# Editing an antibody against a bacterial addiction module antitoxin

The target, a bacterial addiction module antitoxin: MAIYYSAAFKRQVKRLVQRYPKIRDDIQPTIHALESGKTPGNRIQGTGCVLYKVRIKNTSAARGKSGGYRIIYYLQTANDVLLVTIYSKSEQSDITTSELLSIIKEE

The starting antibody Fv, with heavy (HC) and light (LC) chains each numbered sequentially: VH: QVQLVQSGAEVKKPGASVKVSCKASGYIDLHHSIHWVRQAPGQGLEWIGKIVLYYGVTHFNQKFEDRATLTVDRSTSTVYMELSSLRSEDTAVYYCAKDENFNLLYWGQGTTVTVSS VL: DIQMTQSPSSLSASVGDRVTITCRTSGNDDDFIAWYQQKPGKAPKLLIYNANFLADAVPSRFSGSGSGTDYTLTISSLQPEDFATYYCQHYDFKLYTFGGGTKVEIK

All structures here are computed, and changes in binding reflect how a prediction model scores each variant's interface, not measurements.

## 1. HC Ser33Asp

We begin in CDR-H1 with HC Ser33Asp, which is predicted to boost binding. Serine only grazes the target's Gln28 and His32. Aspartate reaches farther and hydrogen-bonds to His32, which probably explains the gain, even though LC Tyr91 loses its hydrogen bond to target Arg24. This becomes the template, our best design so far.

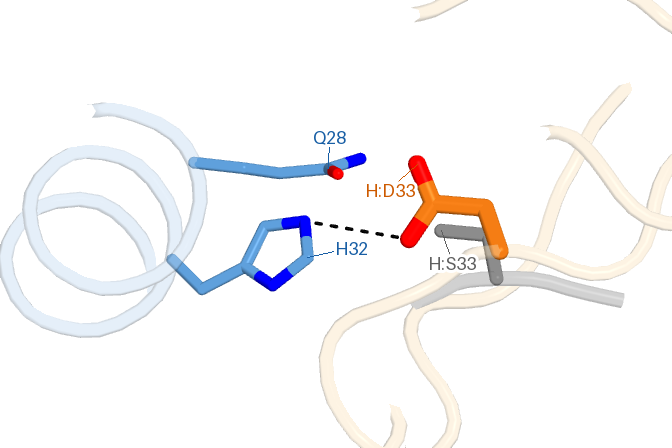
HC Ser33Asp beside target Gln28 and His32, with the old side chain gray, the new one orange and target residues blue. These views use one predicted model apiece and draw its polar contacts as dashes; the text goes by what most predictions agree on, which may be fewer bonds.

## 2. LC Phe93Ile

LC Phe93Ile, in CDR-L3, scores far below the template. The phenylalanine lies against a hydrophobic patch made of the target's Tyr5, Phe9, Ile27 and Ile31. With isoleucine, the complex cannot be modelled reliably, so we can only suspect that the smaller side chain leaves this patch poorly covered.

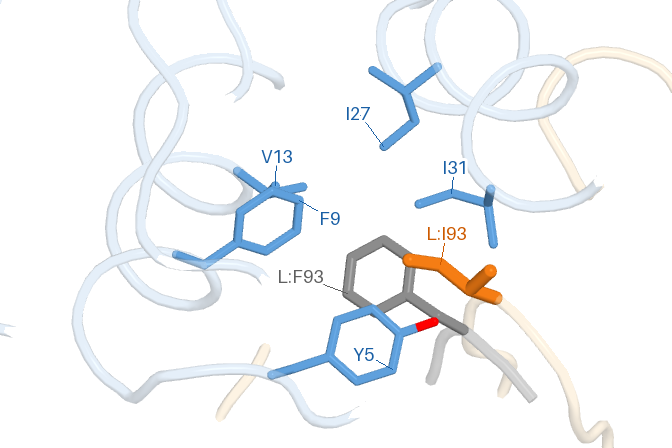
LC Phe93Ile with target Tyr5, Phe9, Val13, Ile27 and Ile31.

## 3. HC Val52Ala

Next comes HC Val52Ala in CDR-H2, and it is computed to be favorable. Both side chains rest against target His32, so the contacts offer no clear explanation. Perhaps a lone methyl group fits more easily beside the histidine that HC Asp33 also engages. We carry the alanine forward.

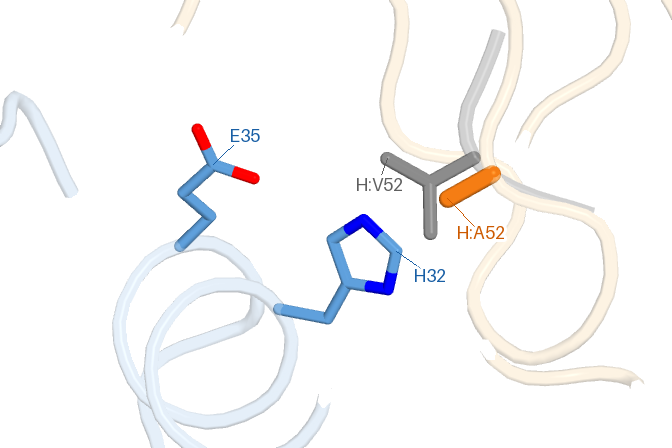
HC Val52Ala with target His32 and Glu35.

## 4. LC Phe93Ile

On the updated template, LC Phe93Ile is predicted to diminish binding. This time we have a structure to inspect. Isoleucine keeps the target's Tyr5 and Ile31 and adds Ile3, but gives up Phe9, Val13 and Ile27. It is hydrophobic, yet apparently too short to span the patch as the ring does. Phenylalanine stays.

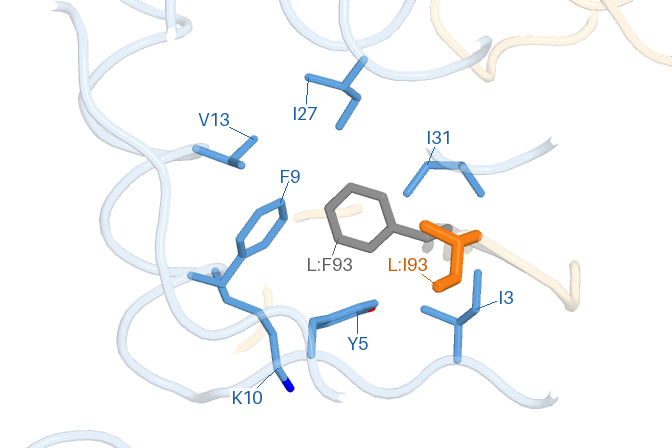
LC Phe93Ile among target Ile3, Tyr5, Phe9, Val13, Ile27 and Ile31.

## 5. HC Asp33Asn + Asn101Arg + Asn103Ile and LC Tyr91Phe

Together, HC Asp33Asn + Asn101Arg + Asn103Ile and LC Tyr91Phe are predicted to be severely damaging, and no dependable structure emerges. In the template, HC Asp33 bonds to target His32, while HC Asn101 bonds to the backbone of target Pro21, Arg24 and Asp25. The other replaced residues make little or no contact. Disturbing those polar anchors could be costly, but we cannot blame any single replacement.

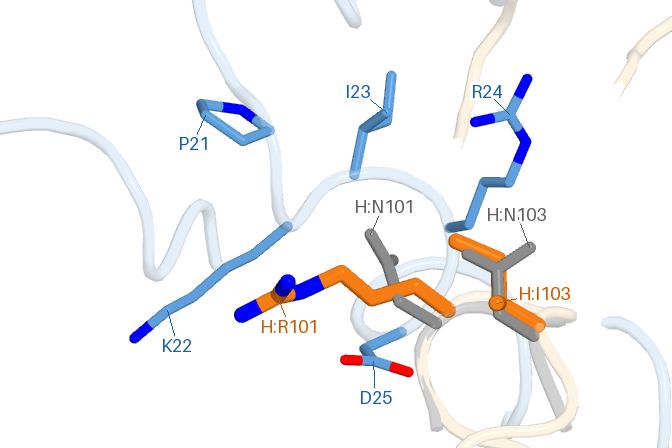
HC Asn101Arg + Asn103Ile near target residues Pro21 through Asp25.

## 6. HC Asn101Asp

HC Asn101Asp, in CDR-H3, is inferior by the score. Aspartate retains hydrogen bonds with target Arg24 and Asp25, but loses the bond to Pro21 and the packing against Lys22. It also brings a negative charge close to Asp25. Repulsion plausibly contributes, and the return of the bond from LC Tyr91 to Arg24 does not compensate.

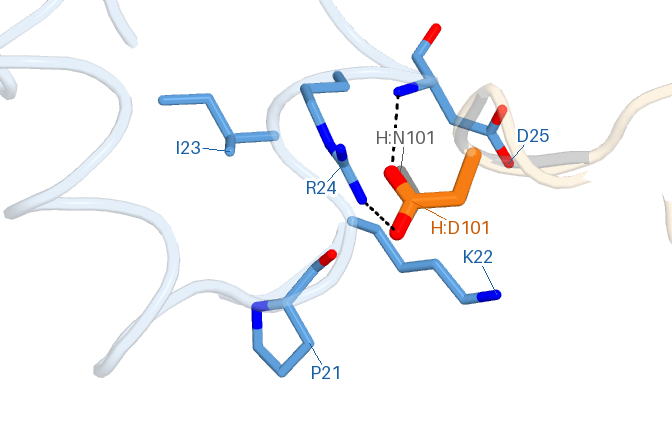
HC Asn101Asp near target Pro21, Lys22, Arg24 and Asp25.

## 7. HC Tyr55Phe

Removing a hydroxyl in CDR-H2 with HC Tyr55Phe is computed to be unfavorable. The ring still covers the target's His32, Ala33 and Ser36, and now touches Lys38 too. Elsewhere, HC Asn101 loses its bond to the backbone of target Arg24. The local contacts don't explain the drop, so we keep tyrosine without knowing what its hydroxyl contributes.

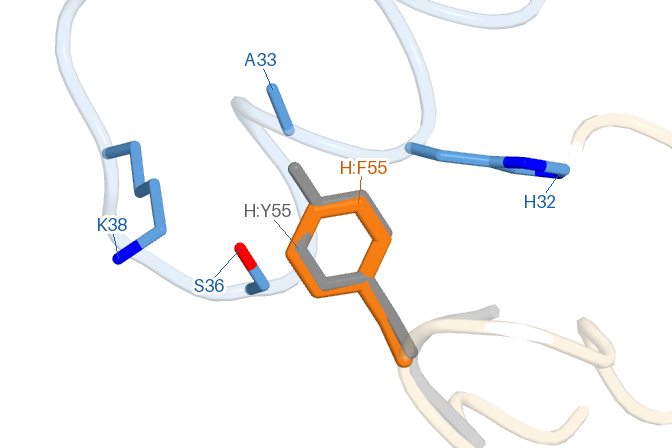
HC Tyr55Phe with target His32, Ala33, Ser36 and Lys38.

## 8. LC Phe32Trp

In CDR-L1, LC Phe32Trp is predicted to be tolerated, with essentially no change. Tryptophan lies against target Val13 and Arg24 just as phenylalanine does, and LC Tyr91 regains its bond to Arg24. There seems to be room for a larger ring, but it finds no new partner. The template stands.

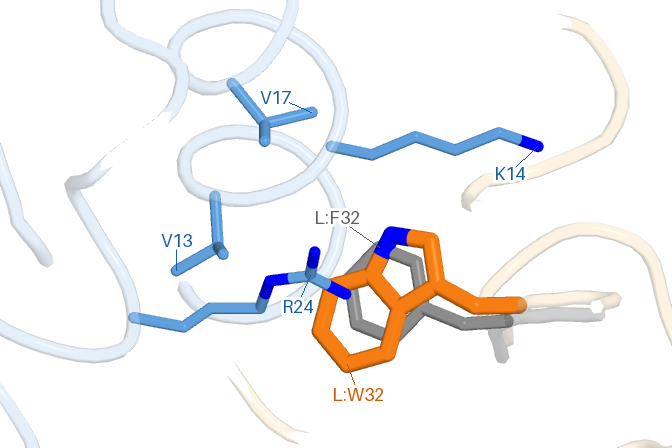
LC Phe32Trp with target Val13, Lys14, Val17 and Arg24.

## 9. HC Val57Ile

HC Val57Ile scores about level with the template. Either branched side chain in this CDR-H2 position leans on target Glu35 and Ser36, at the end of a helix. The extra carbon appears to add little against these polar residues, and valine remains.

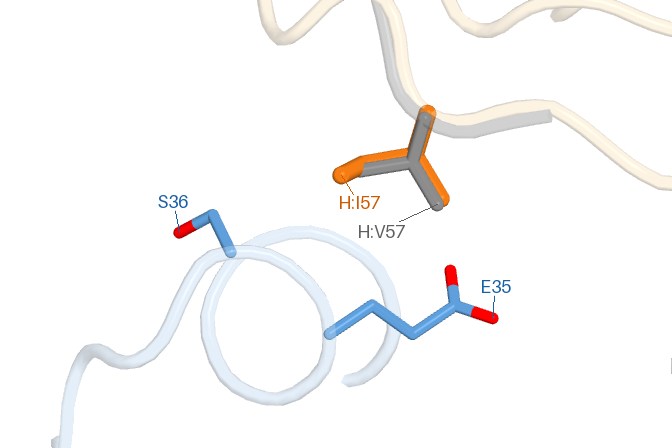
HC Val57Ile beside target Glu35 and Ser36.

## 10. HC Asp99Ser

HC Asp99Ser, in CDR-H3, is computed to be neutral. Aspartate only brushes target Gln28, and serine has no consistent partner. Nearby, HC Glu100 is no longer close to the like-charged target Asp25, while HC Asn101 loses bonds to the backbone of target Arg24 and Asp25. These effects may cancel. We leave the replacement behind.

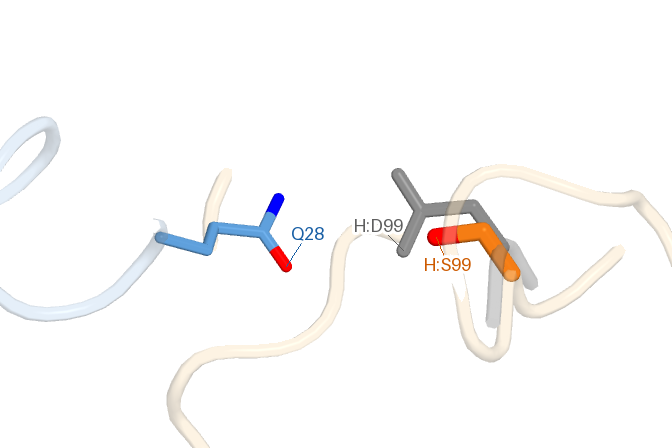
HC Asp99Ser near target Gln28.

## 11. HC His32Glu

Back in CDR-H1, HC His32Glu is predicted to diminish binding. The antibody's histidine hydrogen-bonds to target Asp25. Glutamate loses that bond and sets one carboxylate beside another. As in round 6, adding negative charge next to Asp25 looks like the problem, and histidine stays.

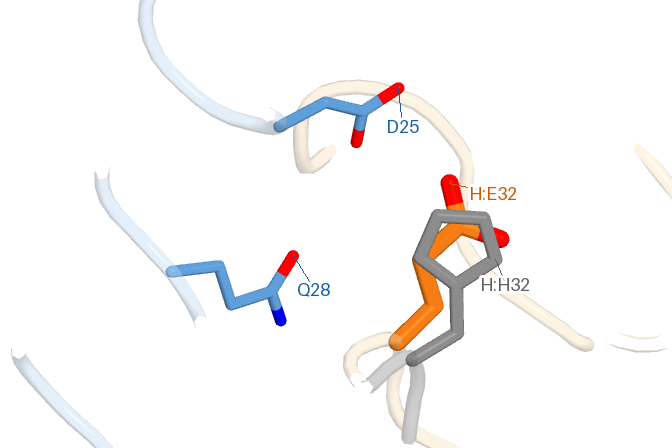
HC His32Glu with target Asp25 and Gln28.

## 12. HC Asp33Ser

HC Asp33Ser, which reverses our first replacement, scores below the template. The hydrogen bond to target His32 disappears, leaving only glancing contact with His32 and Gln28. A new salt bridge from LC Asp30 to target Lys10 does not make up the difference. We have now seen the preference for aspartate in both directions.

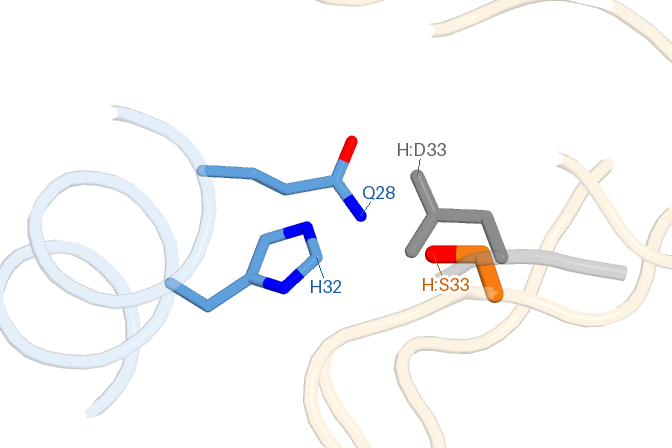
HC Asp33Ser beside target Gln28 and His32.

## 13. LC Phe32Tyr

LC Phe32Tyr is computed to be unfavorable. Tyrosine stays against target Arg24 but loses Val13. Recall that the bulkier tryptophan keeps Val13 and scores level, so size alone is an unlikely cause. More probably, the polar hydroxyl suits this nonpolar spot poorly. We retain phenylalanine.

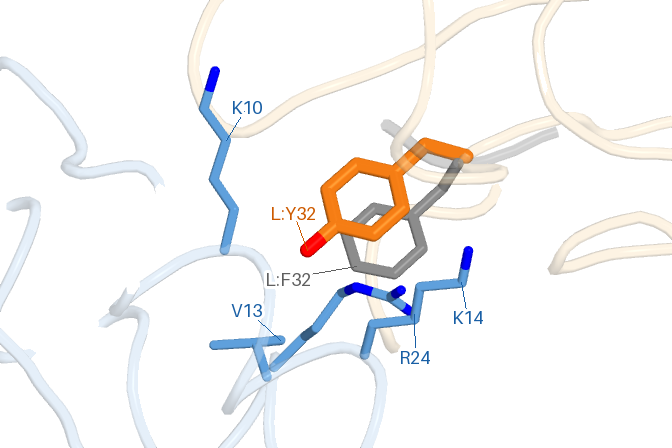
LC Phe32Tyr with target Lys10, Val13, Lys14 and Arg24.

## 14. HC Phe102Trp and LC Asn50Gln + Tyr91Gln + Phe93Ile

The combination of HC Phe102Trp and LC Asn50Gln + Tyr91Gln + Phe93Ile is predicted to be advantageous, and becomes the template. In CDR-H3, HC Phe102 touches target Arg24 and Gln28. Tryptophan keeps Arg24, hydrogen-bonds to Gln28 and extends to Tyr5, Val13 and Ile27. In CDR-L2, LC Gln50 preserves a bond to target Arg24 and adds packing on Val17, while LC Gln91 gives up a marginal contact.

Now notice LC Ile93. It makes the same contacts as in round 4, but the tryptophan covers Val13 and Ile27, which isoleucine leaves behind. One loop may be taking over from another, although this round cannot separate the contributions.

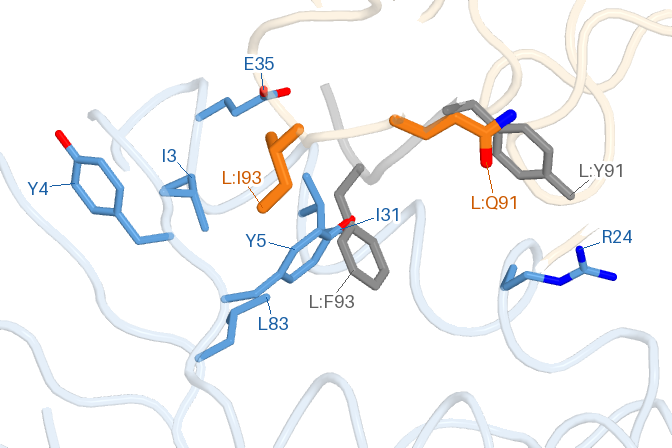
LC Phe93Ile + Tyr91Gln with target Ile3, Tyr5, Arg24 and Ile31.

## 15. HC Ala52Leu + Asn101Tyr and LC Asp30Trp + Ile93Trp

HC Ala52Leu + Asn101Tyr and LC Asp30Trp + Ile93Trp together score far below the template. HC Leu52 adds target Glu35 to its His32 contact, and HC Tyr101 trades target Arg24 for Lys22. LC Trp30 loses a backbone hydrogen bond with target Lys14 and spreads over Tyr5, Phe9, Lys10 and Val13. LC Trp93 swaps target Ile3 and Ile31 for Arg24 and Ile27, both already touched by HC Trp102. Every replacement adds bulk, so crowding is plausible, but no culprit is isolated.

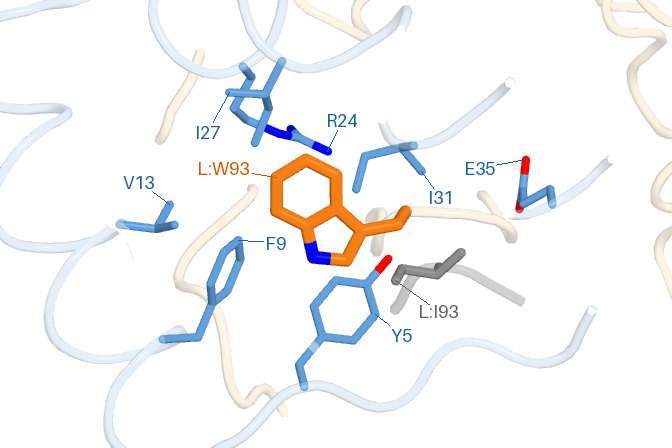
LC Ile93Trp with target Tyr5, Phe9, Val13, Arg24, Ile27 and Ile31.

## 16. HC Leu104Pro

HC Leu104Pro, in CDR-H3, is superior by the score and joins the template. Neither residue has a lasting contact with the target, so the effect is presumably indirect, perhaps through proline restricting the loop's shape. Elsewhere, LC Asp29 moves its backbone bond from target Lys10 to Lys14, and LC Asp30 settles against Ala7 and Lys10. HC Trp102 and LC Phe32 both leave target Tyr5.

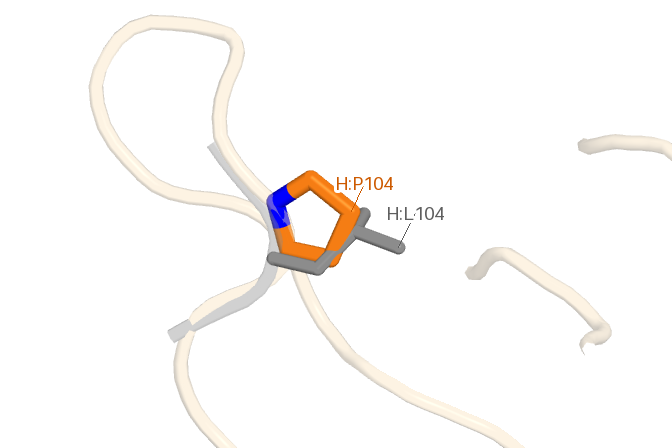
HC Leu104Pro, with no target residue near enough to draw.

## 17. HC His31Glu + Asp99Gln and LC Phe53Pro + Asp92Tyr

With HC His31Glu + Asp99Gln and LC Phe53Pro + Asp92Tyr, predicted binding falls sharply, and the model finds no trustworthy arrangement. In the template, HC His31 rests on target Pro29 and LC Phe53 on target Gln18, while the two aspartates hardly engage. Losing that ring packing, or distorting CDR-L2 with proline, could matter, but the cause is unresolved.

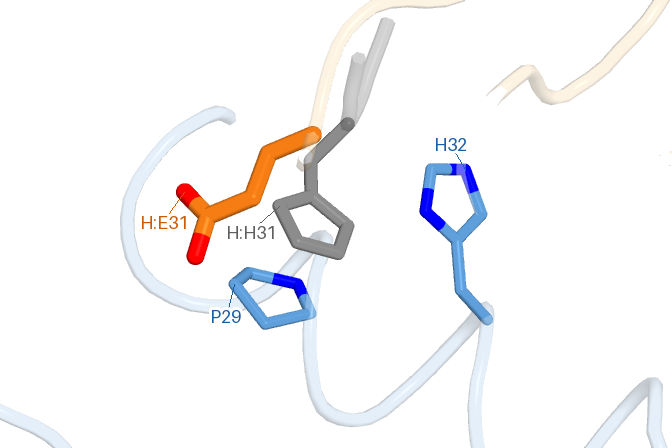
HC His31Glu near target Pro29 and His32.

## 18. LC Gln50Asn

LC Gln50Asn is predicted to be tolerated, scoring much like the template. Glutamine by now bonds to the backbone of target Lys14 and lies against Lys14 and Val17. The shorter asparagine scarcely reaches them, while HC His31 gains a backbone bond with target His32. Glutamine stays, though its contacts seem dispensable here.

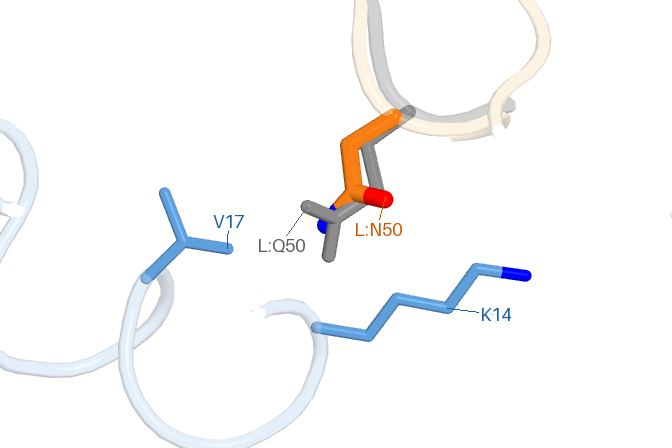
LC Gln50Asn beside target Lys14 and Val17.

## What this target wants

The best design comes from round 16 and carries HC Ser33Asp + Val52Ala + Phe102Trp + Leu104Pro and LC Asn50Gln + Tyr91Gln + Phe93Ile. It scores far above the start, with a confidently modelled interface.

Its sequence: VH: QVQLVQSGAEVKKPGASVKVSCKASGYIDLHHDIHWVRQAPGQGLEWIGKIALYYGVTHFNQKFEDRATLTVDRSTSTVYMELSSLRSEDTAVYYCAKDENWNPLYWGQGTTVTVSS VL: DIQMTQSPSSLSASVGDRVTITCRTSGNDDDFIAWYQQKPGKAPKLLIYQANFLADAVPSRFSGSGSGTDYTLTISSLQPEDFATYYCQHQDIKLYTFGGGTKVEIK

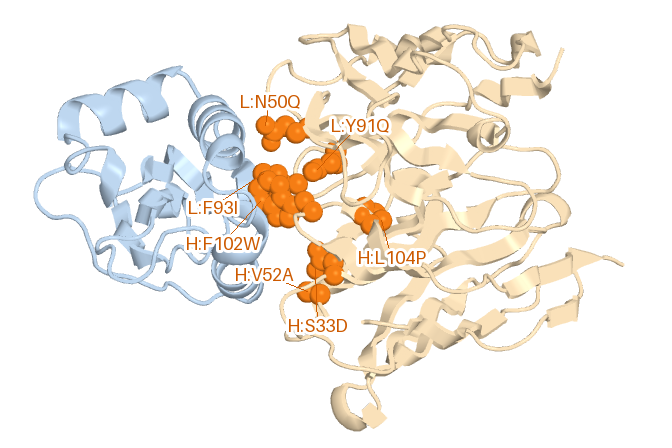
The final complex, with the target pale blue, the antibody pale orange and side chains that differ from the start as orange spheres.

So what do the predictions favor? First, aromatic coverage of the target's hydrophobic patch around Val13, Ile27 and Ile31. Either LC Phe93 or HC Trp102 provides it, and isoleucine at LC 93 is favorable only in the combination that includes that tryptophan. At LC 32, phenylalanine or tryptophan suits target Val13 better than tyrosine.

Second, they favor aspartate at HC 33, bonding to target His32 and Gln28, with a small alanine at HC 52 and tyrosine at HC 55. Near target Asp25, they prefer histidine at HC 32 and neutral asparagine at HC 101. Behind these contacts, proline is favored at HC 104.

The final model also pairs LC Asp30 with target Arg11, LC Asp31 with Lys10, and HC His59 with Glu35, though no round tests these alone. HC 57, HC 99 and LC 50 tolerate the modest single changes tried.

The predictions argue against adding acids beside target Asp25, leaving the hydrophobic patch uncovered, or enlarging several interface side chains at once.